# Exploring a minibinder's interface with a DinB-like protein

The target is a bacterial DinB-like domain-containing protein.

Target sequence: MYYPILKNNVYVVMTVSQLPYLPEFFDRYITLIPSEATLMSQFEEAKTQMERIRPSLIQFENYRYQPHKWTPKDILQHLIDNERIQSYRALAFARGETASLPGYNENSYAENTLAEGRNMTDLLDEFYLVRESSRVLFDSFSEAQLLREGICSNIKITVLALGFQIIGHQFHHQTVLKERYFQ

Starting minibinder sequence: MVTVTLRIVNADFLDEDDAYKIGFELRQRSKERAGFEAEGLKIKAYVDPSTGDLVAEIRFEYSGVSEEELEEAFEAVVEEMDDGNEDLEFEF

In silico complex, binder last:
């Protein structure tokens, strides 16, 4: 018997426009999301968008449009790494972390991956596992927890904004893929 | 309100997104070094069509330090980030 009476944890009917403020730097990602979109709706929308570009990601998996530029595999690994870090920040702040959390150097991380030796289908499988973990994490937060804030990379940010950043960051890189990689 | 203009020369393999991120790093490290408060960050990143250089115009409100202290912090951080390569130039 499934448990249909699980307490309705009223998690997120909150929209981008309901953020108490836009965080510095990360606002560039968050503003790619419609102002009336809810966080959970955007987890679903982002999943749909990634599914649509899957054939192109596979087709161009090792393409570089210039020397030294990432491949789509490097980009996928970067999306995965960023999401794990932002989910950790969200978890920490939702749990009352008061310490300022460090930034990370995305180019240094990219230089230390083994993404070149992986295939795109394995990277996509990992991406969806991490995304589902993120969705479940954000779904578990109360409204009060979503409005908690912390400091990372010396930027003040709410838990809710970290959730939207994950989605908007994917949308940003999808634009880069479409404009510079998917010929 | 202050605007700091960062110019990145000899950056053939960088783009506007890189300029944006380098400008952000400059402001954040300067904030940490000098201990000022800041808000309202806006960064405009582009390629200067006359030179081909990358430019980041870093605009923000600040408090807790003098203009001189702000400028000294930015100067010190630019020197650290450039690490002797002479690829980064800035002005207030």
């Amino acid at each position: 018997m499934y448990y249909p009476i699980l307490k309705n944890n009223v998690y997120v009917v909150m929209t981008v426009s309901q953020l108490p403020y836009l965080p510095e730097f990360f606002d560039r990602y968050i503003t790619l999301i419609p102002s009336e979109a809810t966080l959970m709706s955007q987890f679903e929308e982002a999943k749909t968008q990634m599914e649509r570009i899957r054939p192109s990601l596979i087709q161009f998996e090792n393409y570089r449009y210039q020397p030294h530029k990432w491949t789509p595999k490097d980009i996928l690994q970067h999306l995965i790494d960023n999401e794990r870090i932002q989910s950790y920040r969200a978890l920490a702040f939702a749990r009352g972390e008061t310490a300022s959390l460090p930034g990370y150097n995305e180019n240094s991380y990219a230089e230390n991956t083994l993404a070149e030796g992986r295939n795109m289908t394995d990277l996509l499988d990992e991406f969806y596992l991490v995304r589902e973990s993120s969705r479940v994490l954000f779904d578990s937060f109360s409204e009060a927890q979503l409005l908690r804030e912390g400091i990372c990379s010396n930027i003040k940010i709410t838990v809710l904004a970290l959730g939207f950043q994950i989605i908007g960051h994917q949308f940003h890189h999808q634009t880069v893929l479409k404009e510079r990689y998917f010929q | 309100m202050v605007t700091v203009t960062l110019r990145i020369v000899n950056a053939d393999f960088l783009d506007e997104d890189d300029a944006y991120k380098i400008g952000f790093e400059l402001r954040q490290r300067s904030k940490e070094r000098a201990g000022f408060e800041a808000e309202g960050l806006k960064i405009k990143a582009y390629v200067d069509p006359s030179t081909g250089d990358l430019v980041a115009e870093i605009r923000f409100e600040y408090s807790g330090v003098s203009e001189e202290e702000l400028e000294e912090a930015f100067e010190a951080v630019v020197e650290e980030m450039d690490d002797g390569n002479e690829d980064l130039e800035f002005e207030f």

All structures and mutation effects here are computed predictions, not measurements.

## 1. R27Y+E61K

What happens when the starting design takes on R27Y+E61K? The pair is predicted to improve binding, and this candidate becomes the template for further mutations. In the binder's first helix, Arg27 forms a salt bridge with target Glu24. Tyr27 instead hydrogen-bonds to that glutamate and rests against it, and binder Phe24 now touches it too. Binder position 61, on a strand, has no lasting target contact either way. Closer packing may explain the gain, though neither mutation is tested alone.

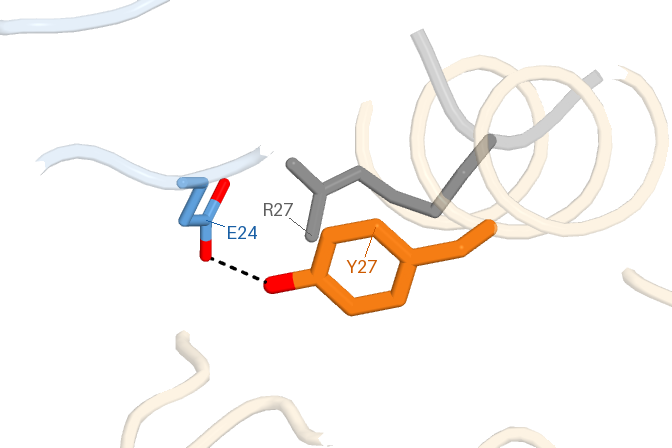
R27Y beside target Glu24, with the old side chain in gray, the new one in orange and the target in blue. Each close-up shows one of several predicted models, with close polar atoms joined by dashes; the description keeps to bonds found in a majority of the models.

## 2. E16M+Y20F

How does the template respond to E16M+Y20F? Predicted binding weakens sharply. Met16, in the binder's first helix, gives up the salt bridge from Glu16 to target Arg180. Binder Phe20 still lies against target Phe25 and Arg28 but lacks tyrosine's hydroxyl, and the binder shifts position. Either lost polar group could matter.

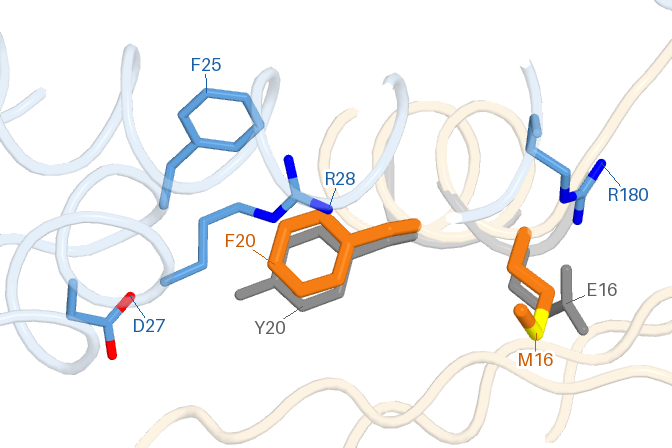
Y20F and E16M with target Phe25, Asp27, Arg28 and Arg180.

## 3. F24I+L41R

What does F24I+L41R do? By the model, this candidate is far less likely to bind. The template's Phe24 nestles against target Glu24, Phe25 and Ile155, while its loop residue Leu41 touches target Glu24. The candidate cannot be placed reliably, so its contacts are unknown. Isoleucine may fill the ring's space poorly, or arginine may disrupt the loop's packing.

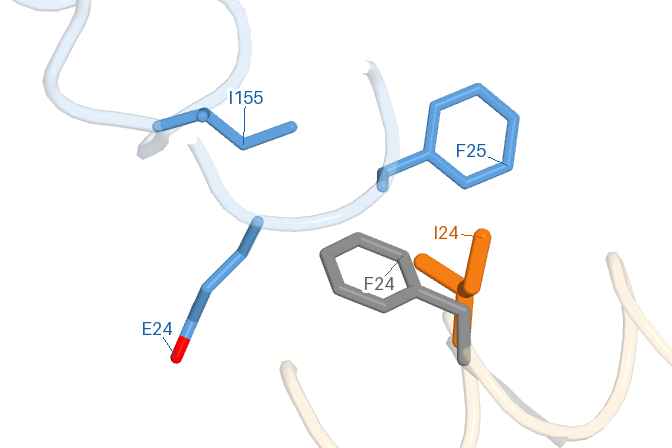
F24I overlaid on the template's pose, near target Glu24, Phe25 and Ile155.

## 4. D17M+Q28E

How does D17M+Q28E in the first helix fare? It is predicted to impair binding severely, and no dependable complex emerges. Methionine cannot reproduce the salt bridge from binder Asp17 to target Arg28. Binder Gln28 hydrogen-bonds to the backbone of target Ser153, and if it acts as the donor, a charged glutamate could not take its place.

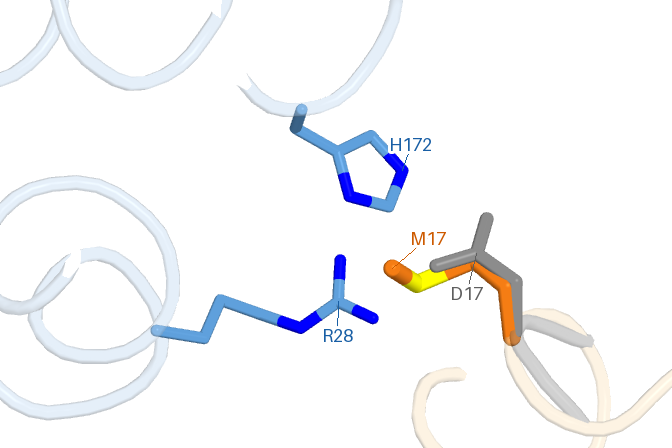
D17M overlaid on the template's pose, near target Arg28 and His172.

## 5. Y27F+E39D

What follows from Y27F+E39D? Modelled binding is much weaker. Binder Tyr27 both packs and hydrogen-bonds with target Glu24, whereas Phe27 only grazes it. Binder position 39, on a strand, makes no consistent contact with either side chain. The hydroxyl may hold the ring against the target, although an effect of E39D on the fold remains possible.

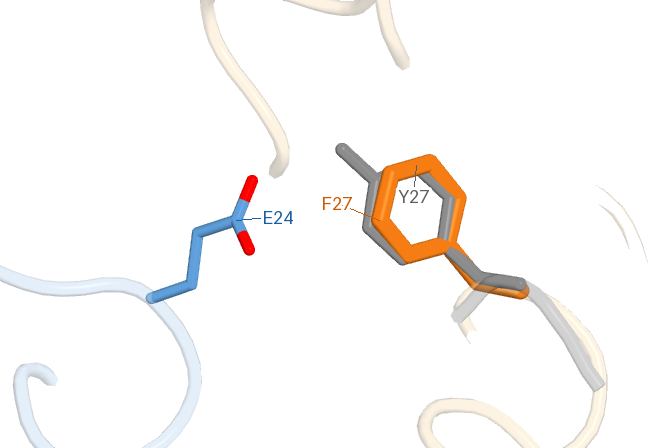
Y27F beside target Glu24.

## 6. D18K+L41P

Where does D18K+L41P lead? The model finds this candidate far less likely to bind. Reversing the charge of binder Asp18 removes its salt bridge to target Lys69. Binder Pro41 still meets target Glu24, but the binder moves, and its Phe13 loses a backbone hydrogen bond to target Lys69. Charge repulsion or a loop reshaped by proline could be responsible.

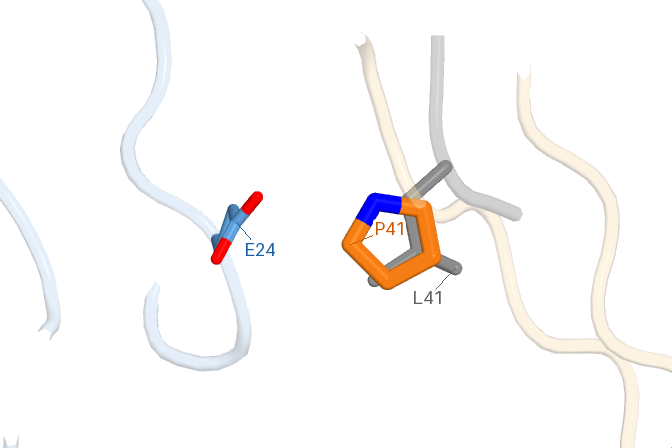
L41P beside target Glu24.

## 7. E16K+K31F

What is the effect of E16K+K31F? It is predicted to weaken binding greatly. The template's first helix makes salt bridges from Glu16 to target Arg180 and from Lys31 to target Glu24. Lys16 would face a like charge, and Phe31 has no charge to offer. This explanation is an inference, since the candidate has no trustworthy placement.

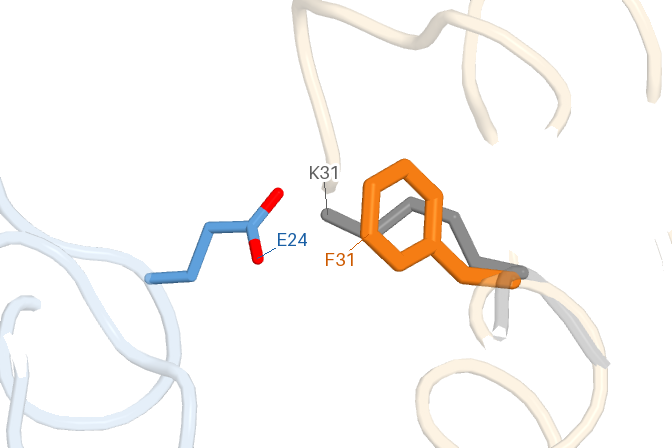
K31F overlaid on the template's pose, beside target Glu24.

## 8. D12N+E16D

How does D12N+E16D compare? Predicted binding is essentially unchanged, and the template stays as it is. Binder Asp16 preserves the salt bridge to target Arg180, suggesting that charge matters more than length here. In the preceding loop, binder Asp12 only brushes target Gln66, so little seems lost when Asn12 makes no regular contact.

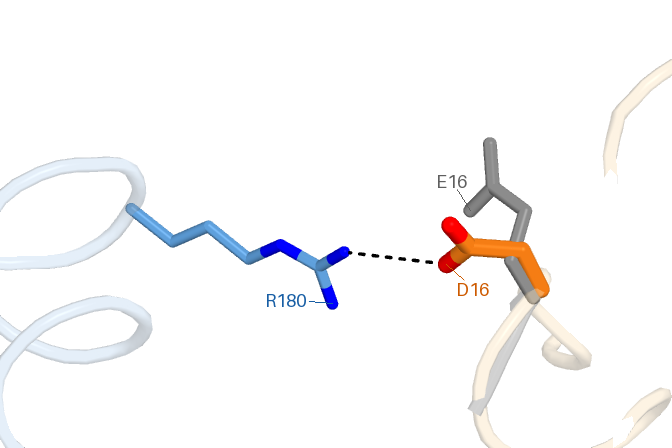
E16D beside target Arg180.

## 9. E16D+F24Y

What if the pairing is E16D+F24Y? This candidate is predicted to impair binding. Binder Asp16 again pairs with target Arg180, which binder Asp15 now packs against too. Binder Tyr24 retains the ring's contacts with target Glu24, Phe25 and Ile155 and adds a hydrogen bond to that glutamate. These contacts do not explain the decline, though partly burying a hydroxyl may cost more than its bond repays.

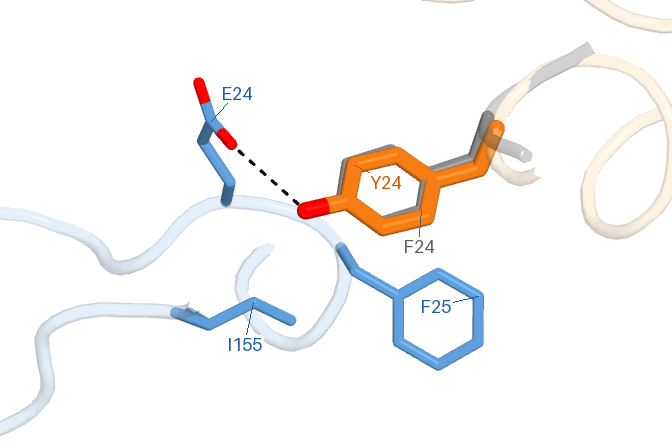
F24Y among target Glu24, Phe25 and Ile155.

## 10. Q28H+E32K

What comes of Q28H+E32K, farther along the helix? The candidate is less likely to bind, by the model. Binder His28 keeps glutamine's hydrogen bond to the backbone of target Ser153 and leans on target Asn154. Binder Lys32 skims that asparagine, where Glu32 has no stable contact. Nothing here clearly accounts for the result, a reminder that extra contact need not help.

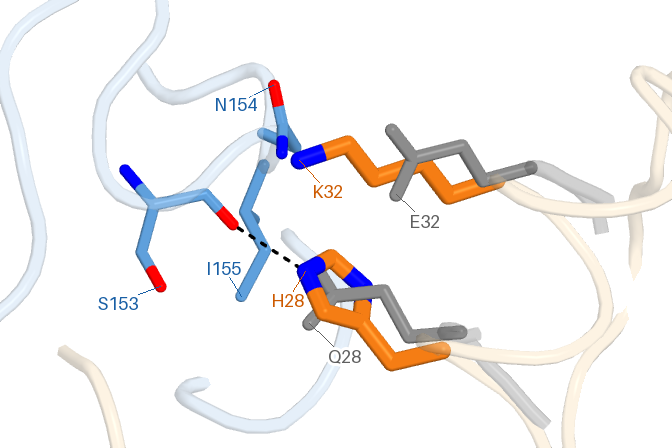
Q28H and E32K with target Ser153, Asn154 and Ile155.

## 11. D15E+E32Q

How is D15E+E32Q received? Binding is predicted to suffer badly, with no reliable bound arrangement. The template's loop residue Asp15 forms salt bridges with both target Lys69 and Arg180. Glutamate keeps the charge, but its extra length may misalign it. E32Q also removes a charge, though from a binder position without sustained target contact.

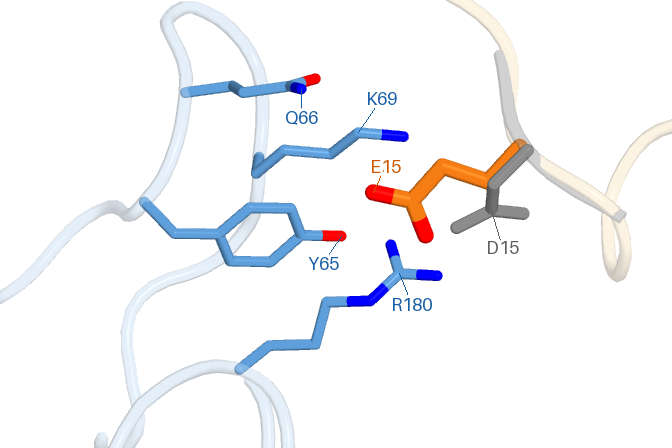
D15E overlaid on the template's pose, near target Tyr65, Gln66, Lys69 and Arg180.

## 12. D15E+K31I

And what about D15E+K31I? It too is predicted to weaken binding greatly, leaving the binder's position uncertain. Besides lengthening the loop's acid, it removes the amine that pairs binder Lys31 with target Glu24. A spacing requirement at binder position 15 would fit both D15E candidates, but each carries a second mutation.

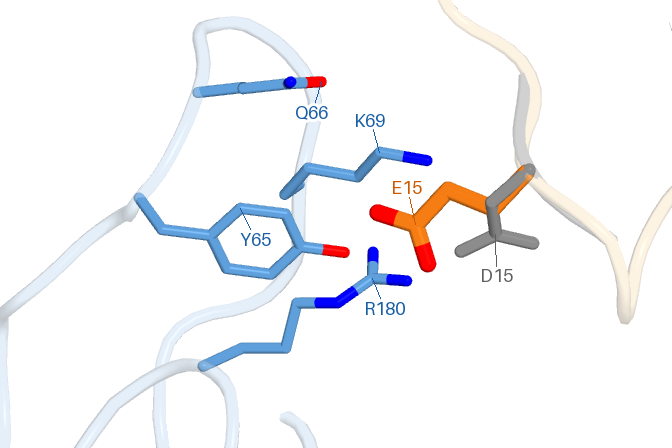
D15E from this candidate on the template's pose, with target Tyr65, Gln66, Lys69 and Arg180.

## 13. D15N+E16G

What happens with the adjacent mutations D15N+E16G? Binding becomes much less likely in the model, which finds no convincing placement. The binder loses both acids that pair with target Arg180, one of which also reaches target Lys69. Glycine may additionally loosen the start of the helix.

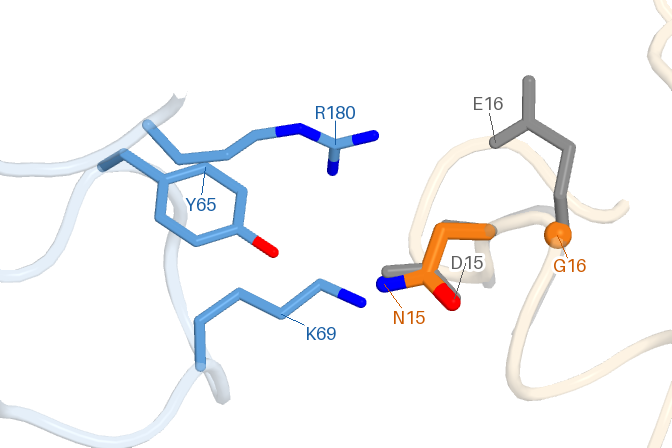
D15N and E16G overlaid on the template's pose, near target Tyr65, Lys69 and Arg180.

## 14. D18M+Y27F

How does D18M+Y27F turn out? The prediction is a severe impairment of binding. The binder loses the charge that links Asp18 to target Lys69 and the hydroxyl that links Tyr27 to target Glu24. New contacts cannot be assigned with confidence, but nonpolar bulk seems a poor substitute for this pair of polar interactions.

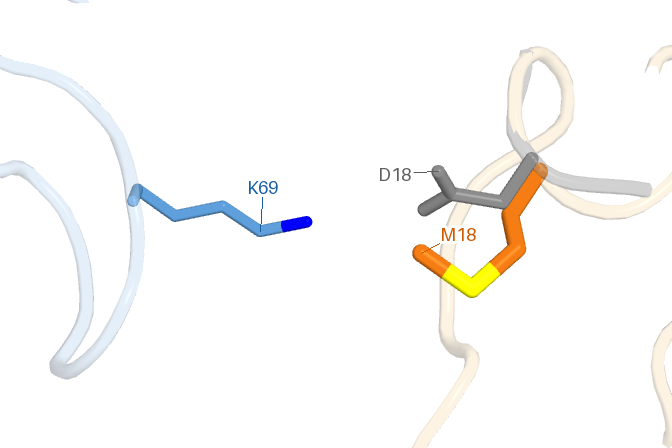
D18M overlaid on the template's pose, beside target Lys69.

## 15. F24R+K31Q

What does F24R+K31Q bring? Computed binding falls steeply, and the candidate has no well-defined position. Binder Arg24 would put a charge where phenylalanine meets the nonpolar target residues Phe25 and Ile155. Neutral Gln31 would also forfeit the binder's salt bridge to target Glu24. Either could contribute.

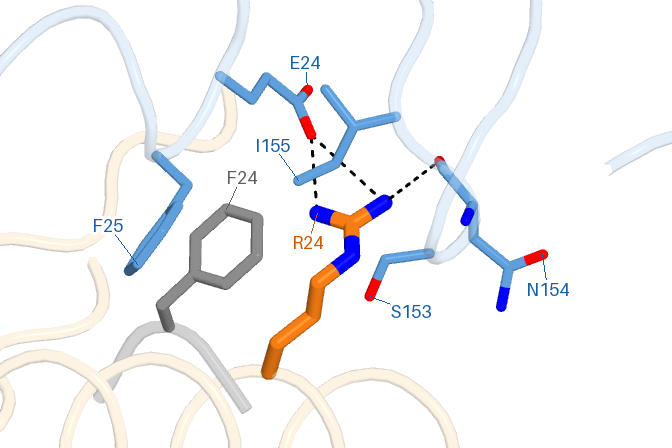
F24R with target Glu24, Phe25, Ser153, Asn154 and Ile155.

## 16. D15M+Y20F

What does the model make of D15M+Y20F? It rates the candidate far less likely to bind and cannot settle on a complex. Binder Met15 cannot form aspartate's salt bridges to target Lys69 and Arg180. Binder Phe20 retains a ring that could meet target Phe25 and Arg28, but the cost of its missing hydroxyl remains unresolved.

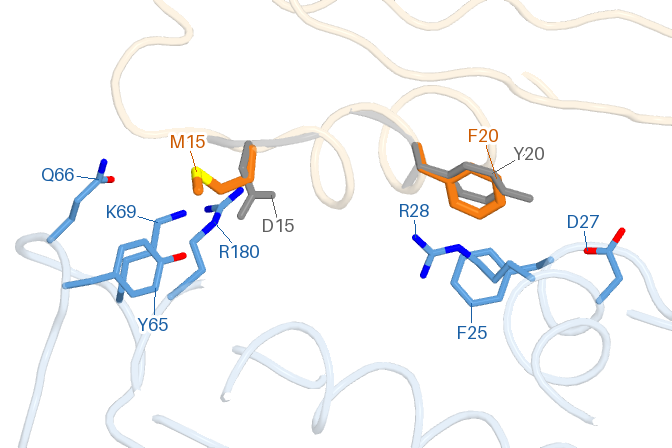
D15M and Y20F overlaid on the template's pose, with target Phe25, Asp27, Arg28, Tyr65, Gln66, Lys69 and Arg180.

## 17. K21N+E86M

How does K21N+E86M affect the template? It is predicted to strengthen binding, and both mutations are kept. Binder Asn21 touches target Phe25, as Lys21 does, and replaces a salt bridge to target Glu106 with a hydrogen bond. In the starting design that lysine lies near target Arg28, so a neutral residue may relieve repulsion. Binder position 86, on a strand, has no persistent contact before or after, but its contribution cannot be separated out.

Nearby, binder Leu14 gains a backbone hydrogen bond to target Lys69, and binder Asp17 settles against target His172. Binder Asp18 trades its salt bridge with target Lys69 for a hydrogen bond to target Asn107.

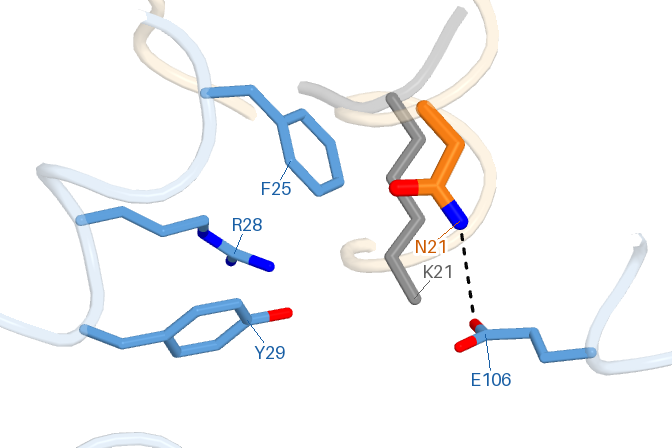
K21N with target Phe25, Arg28, Tyr29 and Glu106.

## The resulting design

The best design overall carries R27Y+E61K and K21N+E86M. By the model, it is far more likely to bind than the starting design, and its interface is confidently predicted.

Final sequence: MVTVTLRIVNADFLDEDDAYNIGFELYQRSKERAGFEAEGLKIKAYVDPSTGDLVAEIRFKYSGVSEEELEEAFEAVVEEMDDGNMDLEFEF

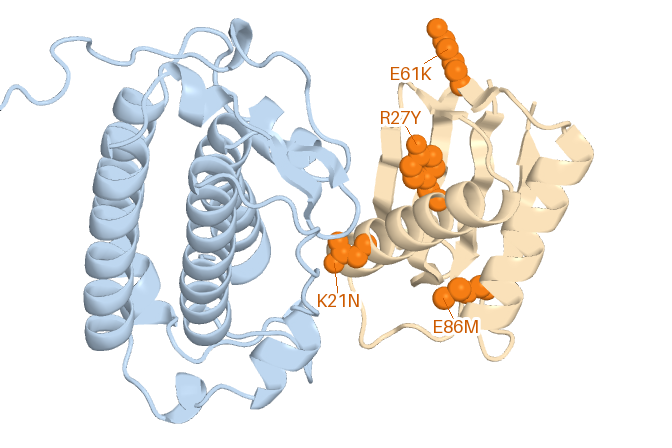
The whole final complex, with the target in pale blue, the binder in pale orange and side chains that differ from the start as orange spheres.

## What this target wants from a binder

The predictions favor a helix that lays aromatic side chains around target Glu24 and Phe25. Binder Tyr20 covers target Phe25 and Arg28, binder Phe24 meets target Glu24, Phe25 and Ile155, and binder Tyr27 offers target Glu24 both a ring and a hydroxyl. Binder Leu41 adds packing from a loop.

Around this patch, they favor acids at binder positions 15 to 18. Either Glu or Asp at 16 pairs with target Arg180, Asp17 engages target Arg28 and His172, and Asp18 reaches target Asn107 or Lys69. Neutral amides suit binder position 21, facing target Glu106, and position 28, facing the backbone of target Ser153 and Asn154. Binder Asp15 and Lys31 are not among the final design's main contacts, yet every candidate that replaces either is predicted to bind far more weakly.

Because the mutations come in pairs, these individual preferences are inferences. The predictions argue against neutralizing or reversing the binder's acidic cluster, lengthening its Asp15, removing its Tyr27 hydroxyl, or replacing its Phe24, even with tyrosine.